Scientist: The site on our target, a DUF4377 domain-containing protein from Algoriphagus, mixes charged, polar and oily side chains across strands and loops. How can a nanobody cover the oily groups while compensating the polar ones for the water they lose?

The target is: MKSLFILFIALLFFTSCADDPEPDGVLIRVENNSEVDFKDVIVNSGSGDVAFGTIRDGKKSNYMAFESAYRYGFVSLLADEKELRIQPRDYVGETPLEIGFYTYKLGVITSNTGSPNLTLELVIDN

The starting nanobody is: QVQLVESGGGLVQPGGSLRLSCAASGFTFDEYVMNWVRQPPGKGLEWVSDISGSGSGTTYADSVEGRFTIIRDNDKKMVYLQMTSLKTEDTAVYYCARGPQYYYDYNNDPVFDYEGQGTQVTVSS

Computed backbone of the complex, before any changes:
């Protein structure tokens, strides 16, 4: 009776620790850190297109699974009816992201010529 | 703090050569594209050249292609511009600038920042 009780308590303790969500891959969400809605958001971080749809100003998407990803990627979206893009040069010298939760934090800035340009910051969420 | 310090400018005759240097500090140097940009007298900024974070990819403005070479040393956190066959229209203040490892829409100019005072290049007889 004592050994069965101890094992039950240890299993509950272990299952309580094991119930903490673990990432089962590279999970990326998109944050709209701008004053405009983003529509038709697509991200490709080297392993294919992932659609995020519409992300309203100041909001975050759900996490989406990527087969693999880097700290930046291709991004395509509509902001105020303008198509904006980030196009990677290449990934030479980049290390793929480890399994975990990440945010592609997108902003909009004015370029040197006055055009709107996307910015991307990687945030590690845990 | 991000710091970019340019040096190596000077007075040179047409057809001459010059090598510019840029010392970088305050950021993970090999994660950024490095650029040279210039400001001719009385004109706006003009992009000259860039080099990828690894150093594997370089691009040049049409006006300098074949005459200028961009080089980086990631161990020393340095970027260089080797200029040859210099022309009077190359007279400008030259700045180094960092940018991300990506392009914004092919129809947009690159976004980059610069922090240094620049280095003067004067090409004159």
């Amino acid at each position: 009776m004592k050994s069965l009780f101890i094992l039950f308590i240890a299993l509950l303790f272990f299952t309580s620790c094991a119930d903490d969500p673990e990432p089962d891959g590279v999970l990326i969400r998109v944050e709209n850190n701008s004053e405009v809605d983003f529509k038709d958001v697509i991200v490709n971080s080297g392993s294919g297109d992932v659609a995020f749809g519409t992300i309203r100003d100041g909001k975050k998407s759900n996490y989406m699974a990527f087969e693999s990803a880097y700290r930046y990627g291709f991004v395509s979206l509509l902001a105020d009816e303008k198509e904006l893009r980030i196009q990677p040069r290449d990934y030479v010298g980049e290390t793929p992201l480890e399994i975990g939760f990440y945010t592609y934090k997108l902003g909009v800035i004015t370029s040197n010529t006055g055009s709107p340009n996307l910015t991307l910051e990687l945030v590690i969420d845990n | 703090q991000v710091q970019l310090v340019e040096s190596g400018g000077g007075l040179v005759q047409p057809g001459g050569s010059l090598r510019l240097s840029c010392a970088a500090s305050g950021f993970t140097f090999d994660e950024y594209v490095m650029n040279w940009v210039r400001q001719p007298p009385g004109k706006g900024l003009e992009w000259v050249s860039d080099i990828s974070g690894s150093g594997s990819g370089t691009t040049y403005a049409d006006s300098v292609e074949g005459r200028f070479t961009i080089i980086r040393d990631n161990d020393k956190k340095m970027v260089y511009l080797q200029m040859t066959s210099l022309k009077t229209e190359d007279t400008a203040v030259y700045y180094c600038a960092r940018g991300p490892q990506y392009y914004y829409d092919y129809n947009n100019d690159p976004v980059f920042d610069y922090e240094g005072q620049g280095t003067q290049v004067t090409v004159s007889s």

Colleague: Every structure and binding effect here is a computed judgment, not a measurement. Numbering runs sequentially along each chain, without an antibody scheme. The starting design has no reliable pose, so its contacts are unknown.

Scientist: Is Y103H+D105E, in the binder's CDR3 loop, something I'd regret ordering?

Colleague: Not really; predicted binding is about unchanged. A smaller ring and a longer acid leave the pose unresolved, and the start remains the running best.

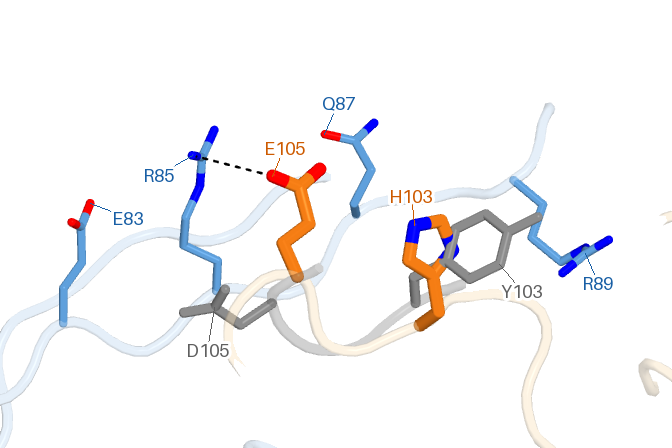
Y103H+D105E near target E83, R85, Q87 and R89, with old side chains gray, new ones orange and target residues blue. Throughout, dashed lines are the polar contacts of just the one model drawn; the description keeps to bonds found in a majority of the models.

Scientist: Would swapping the running best for E31Y+V33W, in CDR1, improve our hit?

Colleague: No, it's a predicted setback. Both changes add aromatic bulk, but without a dependable pose neither can be singled out.

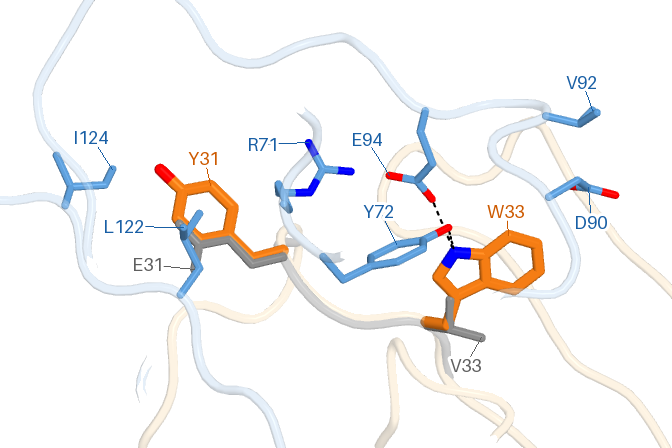
E31Y+V33W near target R71, Y72 and D90, with the old binder laid onto the new pose.

Scientist: Does E31D make the binder stickier?

Colleague: No, it's modelled as about equally sticky. The acid shortens but keeps its charge, and placement stays uncertain.

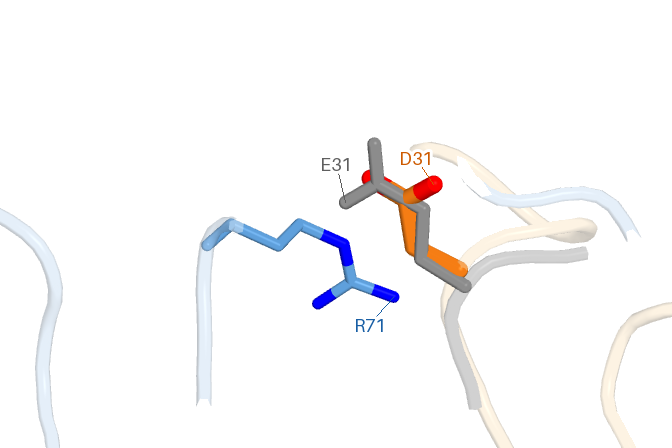
E31D beside target R71.

Scientist: If Q101Y+Y103E were built, would that CDR3 beat the running best?

Colleague: Probably not; it's expected to fall short. The loop gains a ring at one position and trades another for an acid, with no trustworthy contacts to explain the loss.

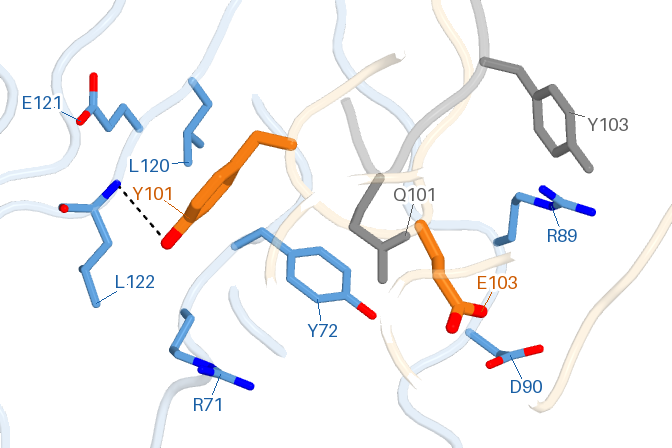
Q101Y+Y103E near target Y72, R89 and L120, with the old binder laid onto the new pose.

Scientist: Would I regret ordering E31D+Y102I?

Colleague: Probably; predicted binding gets worse, and the pose stays unsettled. Since E31D alone is neutral, suspicion falls on replacing the CDR3 tyrosine with branched isoleucine.

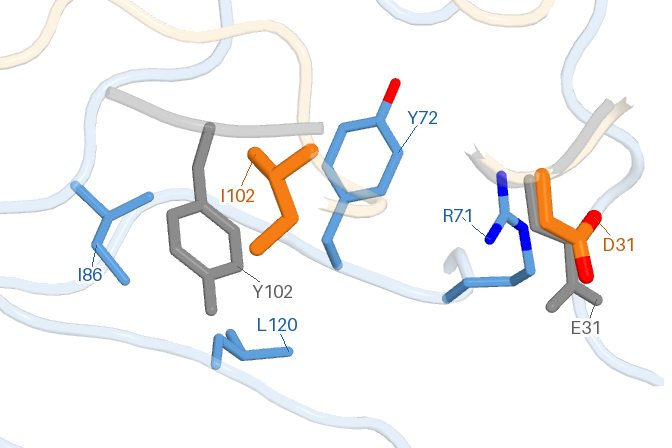
E31D+Y102I near target R71, Y72, I86 and L120, with the old binder laid onto the new pose.

Scientist: Would switching to Y103E alone improve our hit?

Colleague: No, it's a lateral change in the predictions, still without a clear pose. That suggests Q101Y contributes to the earlier pair's loss.

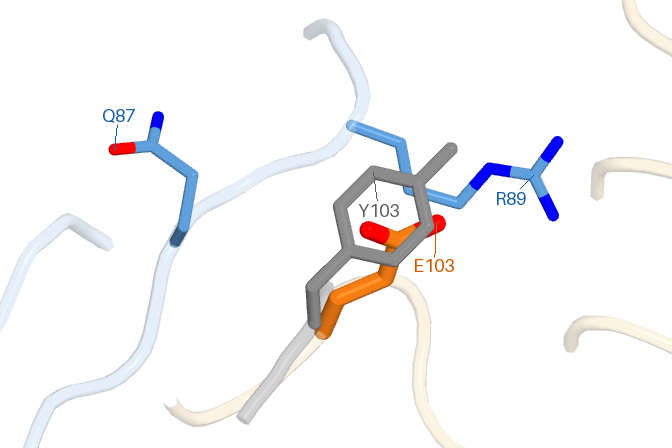
Y103E beside target Q87 and R89.

Scientist: Does S54W+Q101W, with tryptophans in CDR2 and CDR3, make it stickier?

Colleague: No, it's computed to be less sticky. The large rings may be hard to accommodate, though the geometry is too uncertain to tell.

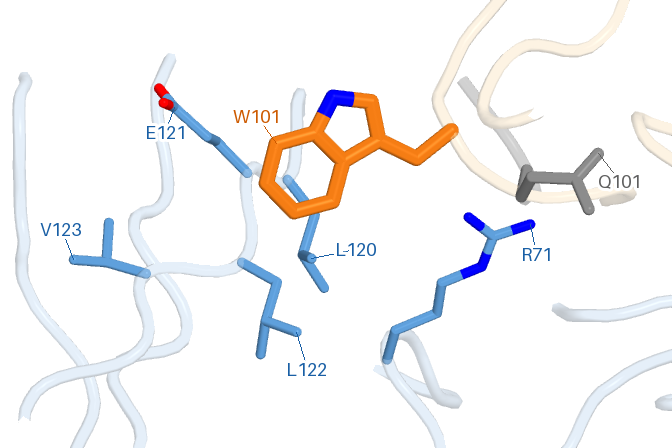
Q101W near target R71, L120 and L122, with the old binder laid onto the new pose.

Scientist: Assuming V33D were built, would it beat the running best?

Colleague: Probably not; it's predicted to bind less well. No firm pose emerges, but with tryptophan here also part of a losing variant, a small nonpolar residue may suit this position.

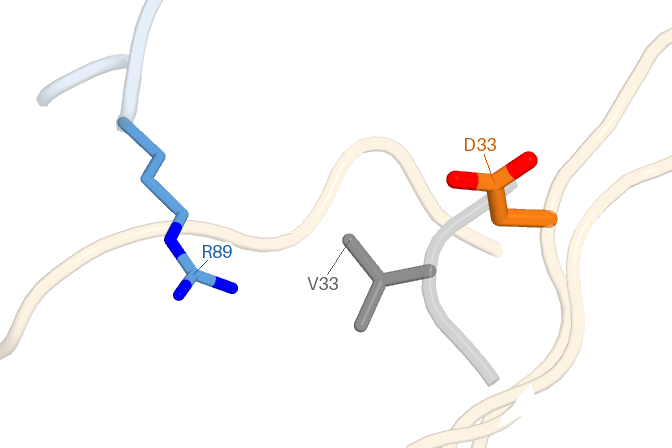
V33D beside target R89.

Scientist: Is S54H, in CDR2, an order I'd regret?

Colleague: No, predicted binding improves, and it becomes the running best. There is now a credible pose, with binder H54 resting against target G93 and hydrogen-bonding to its backbone. Glycine leaves its backbone accessible, which plausibly suits a compact polar ring.

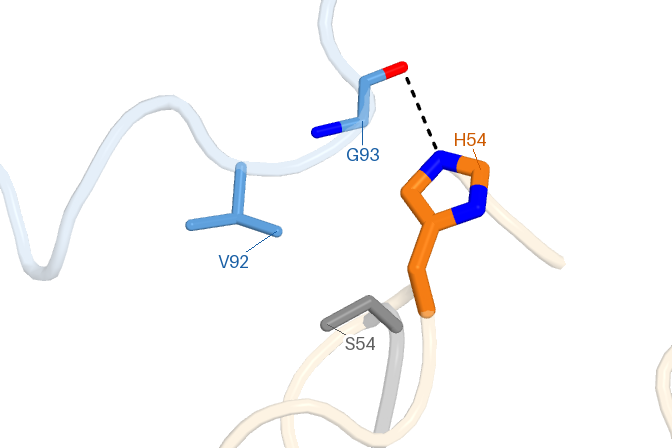
S54H beside target V92 and G93.

Scientist: Would adding Y102L+Y106L improve our hit?

Colleague: Binder Y102 nestles against target Y72, I86 and L120 and hydrogen-bonds to the L120 backbone. Binder Y106 contacts target R85 and Q87, hydrogen-bonding to R85. Replacing both is a large predicted setback, and the pose becomes unreliable. Leucine has neither the flat ring nor the hydroxyl, which probably matters, though the two changes aren't separated.

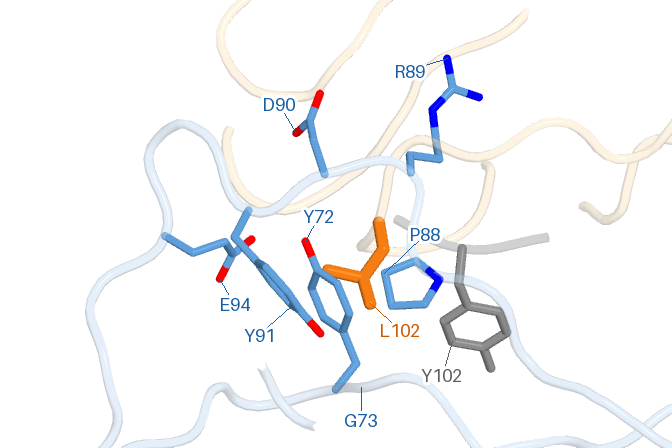
Y102L near target Y72, P88 and R89, with the variant laid onto the earlier design's pose.

Scientist: Does P100W, early in CDR3, make it stickier?

Colleague: The proline has no consistent contact with the target. The variant is modelled as far less sticky and loses its defined pose. Direct contacts don't explain that; perhaps proline's rigidity shapes the loop, or tryptophan crowds it.

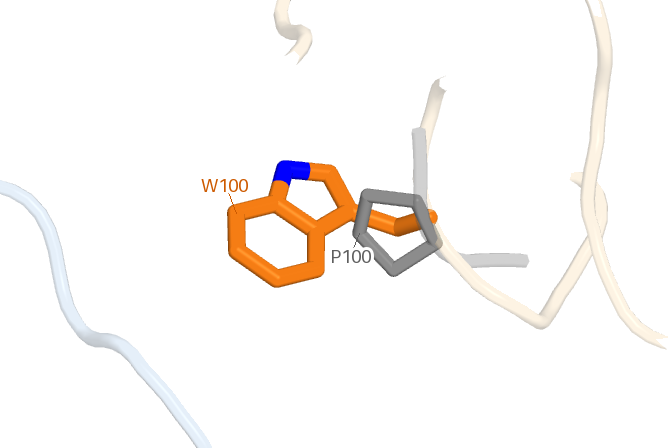
P100W laid onto the earlier design's pose, with no target residue close enough to draw.

Scientist: If built, would E31Q+Y104H beat the running best?

Colleague: Binder E31 lies against target R71 and hydrogen-bonds to it through its own backbone, while binder Y104 leans on target N117. The designs are expected to be about even, so neither change is kept. Q31 preserves those contacts, as a backbone bond needs no charge. H104 keeps N117 and adds packing and a backbone-directed hydrogen bond at target L118, while CDR2 gains bonds to target R89 and D90. More contacts need not mean better predicted binding.

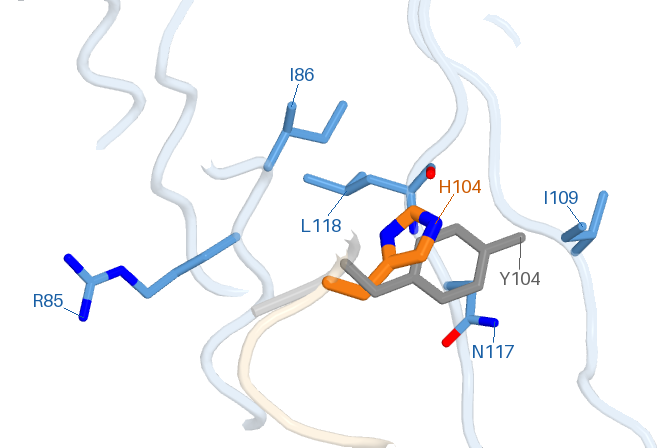
Y104H near target I86, N117 and L118.

Scientist: Would I regret ordering E31D+Y103E?

Colleague: Binder E31 meets R71 as before. Binder Y103 pairs backbones with target Q87, and both touches and hydrogen-bonds to target R89. You wouldn't really; predicted binding holds level, and the running best stays. D31 gains a salt bridge to R71 but sits near target E94, so repulsion may cancel the benefit. E103 keeps the backbone pairing and loses the R89 hydrogen bond.

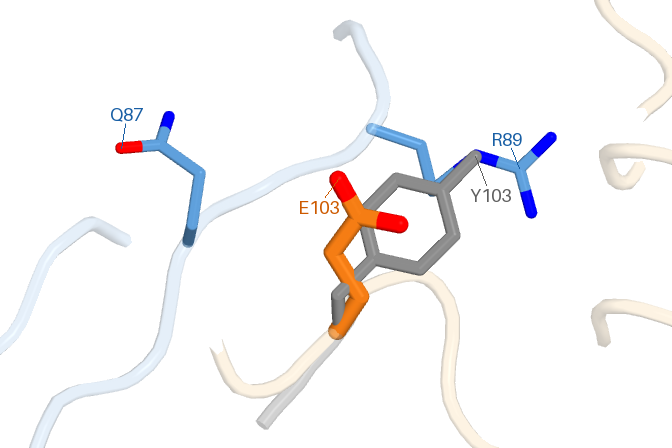
Y103E beside target Q87 and R89.

Scientist: Would moving to Y103E+D105V improve our hit?

Colleague: Binder Y103 has those same contacts, and D105 only grazes target R85 and Q87. This is a predicted improvement, and both changes carry forward. V105 pairs backbones with R85 and fits against target R85, I86 and Q87, while E103 adds a side-chain hydrogen bond to Q87. Valine favors extended strands, so it may help CDR3 line up along the target's strand. Y103E's earlier neutrality points toward D105V, although the valine isn't tested alone.

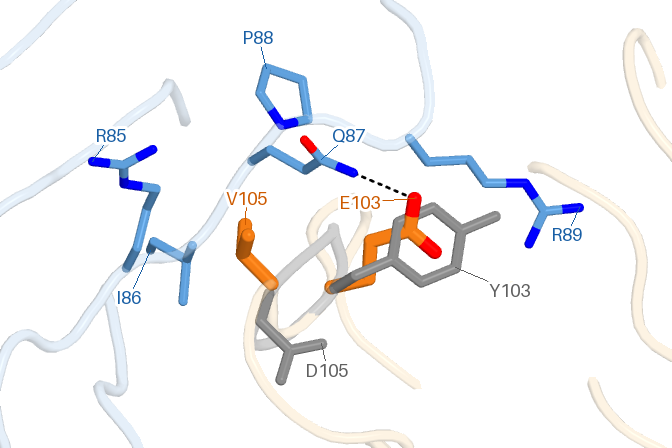
Y103E+D105V beside target R85, I86, Q87 and R89.

Scientist: Does S52T+G57K, in CDR2, make it stickier?

Colleague: Binder S52 just brushes target R89 and D90, and the G57 backbone hydrogen-bonds to R89. The variant is predicted to be stickier and becomes the running best. T52 presses against R89, and K57 hydrogen-bonds to that arginine's backbone. A closer fit there may outweigh losses elsewhere, including binder H54's hydrogen bond to target G93, but neither change can claim the credit alone.

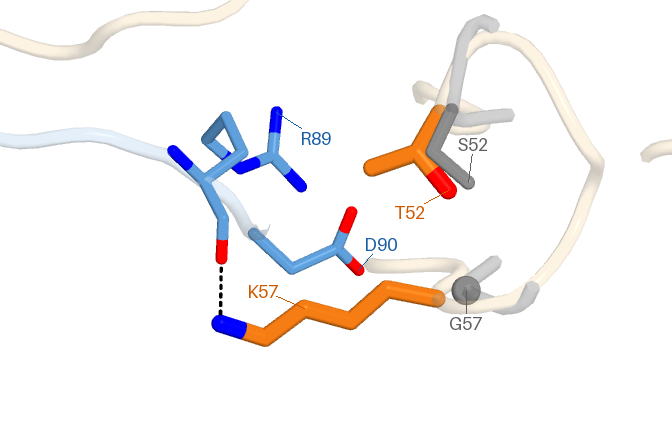
S52T+G57K beside target R89 and D90.

Scientist: Assuming E31R+E103D were built, would it beat the running best?

Colleague: Binder E31 still meets target R71, and E103 now forms a salt bridge with target R89 alongside its Q87 contacts. The variant is expected to fall far short. R31 puts positive charge beside R71. The shorter D103 keeps the salt bridge and backbone pairing but loses its other Q87 contacts, and binder V105 slips off target I86. Repulsion, lost reach or both could be responsible.

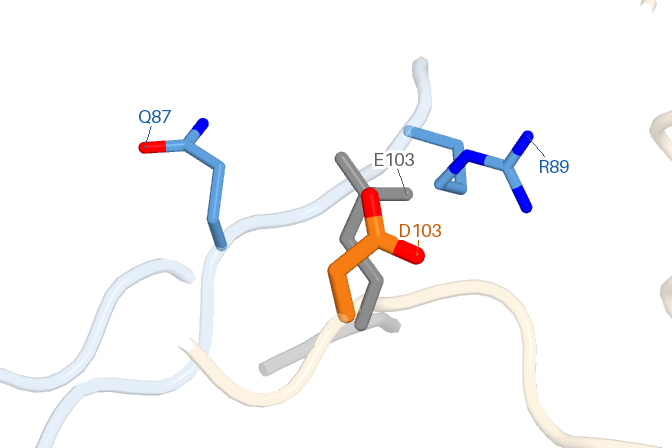
E103D beside target Q87 and R89.

Scientist: Which design comes out best overall?

Colleague: The one carrying S52T+S54H+G57K+Y103E+D105V. It is predicted to bind far better than the start, with a confidently modelled interface.

Its sequence is: QVQLVESGGGLVQPGGSLRLSCAASGFTFDEYVMNWVRQPPGKGLEWVSDITGHGSKTTYADSVEGRFTIIRDNDKKMVYLQMTSLKTEDTAVYYCARGPQYEYVYNNDPVFDYEGQGTQVTVSS

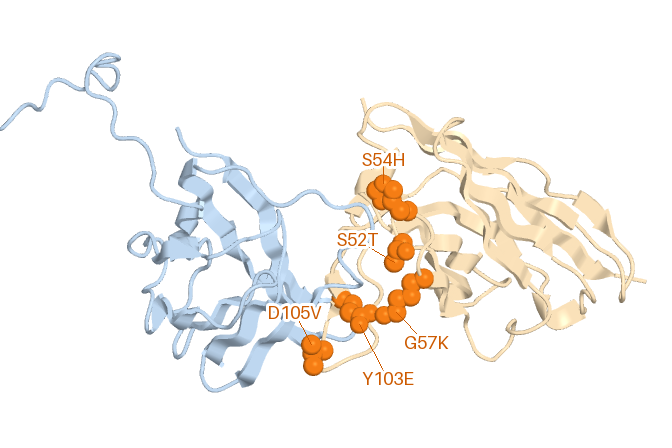
The final complex, with the target pale blue, the binder pale orange and side chains that differ from the start as orange spheres.

Scientist: So what does this target want from a binder?

Colleague: The predictions favor a strand-like CDR3 whose positions 101, 103 and 105 pair backbones with target R89, Q87 and R85. Valine suits 105, together with a glutamate at 103 long enough to reach both Q87 and R89. Tyrosines at binder 102 and 106 combine packing with hydrogen bonds, the first around target I86 and L120, the second at E83 and R85.

In CDR2, they favor histidine at 54 against target V92 and G93, and threonine at 52 with lysine at 57 around target R89, which also forms a salt bridge with binder D50. Binder 31 tolerates an acid or an amide.

They argue against tryptophan at 100, aspartate at 33 and aliphatic replacements for the tyrosine pair. Aromatics at 101, arginine at 31 and a shortened acid at 103 also look risky, though that evidence comes from combined changes.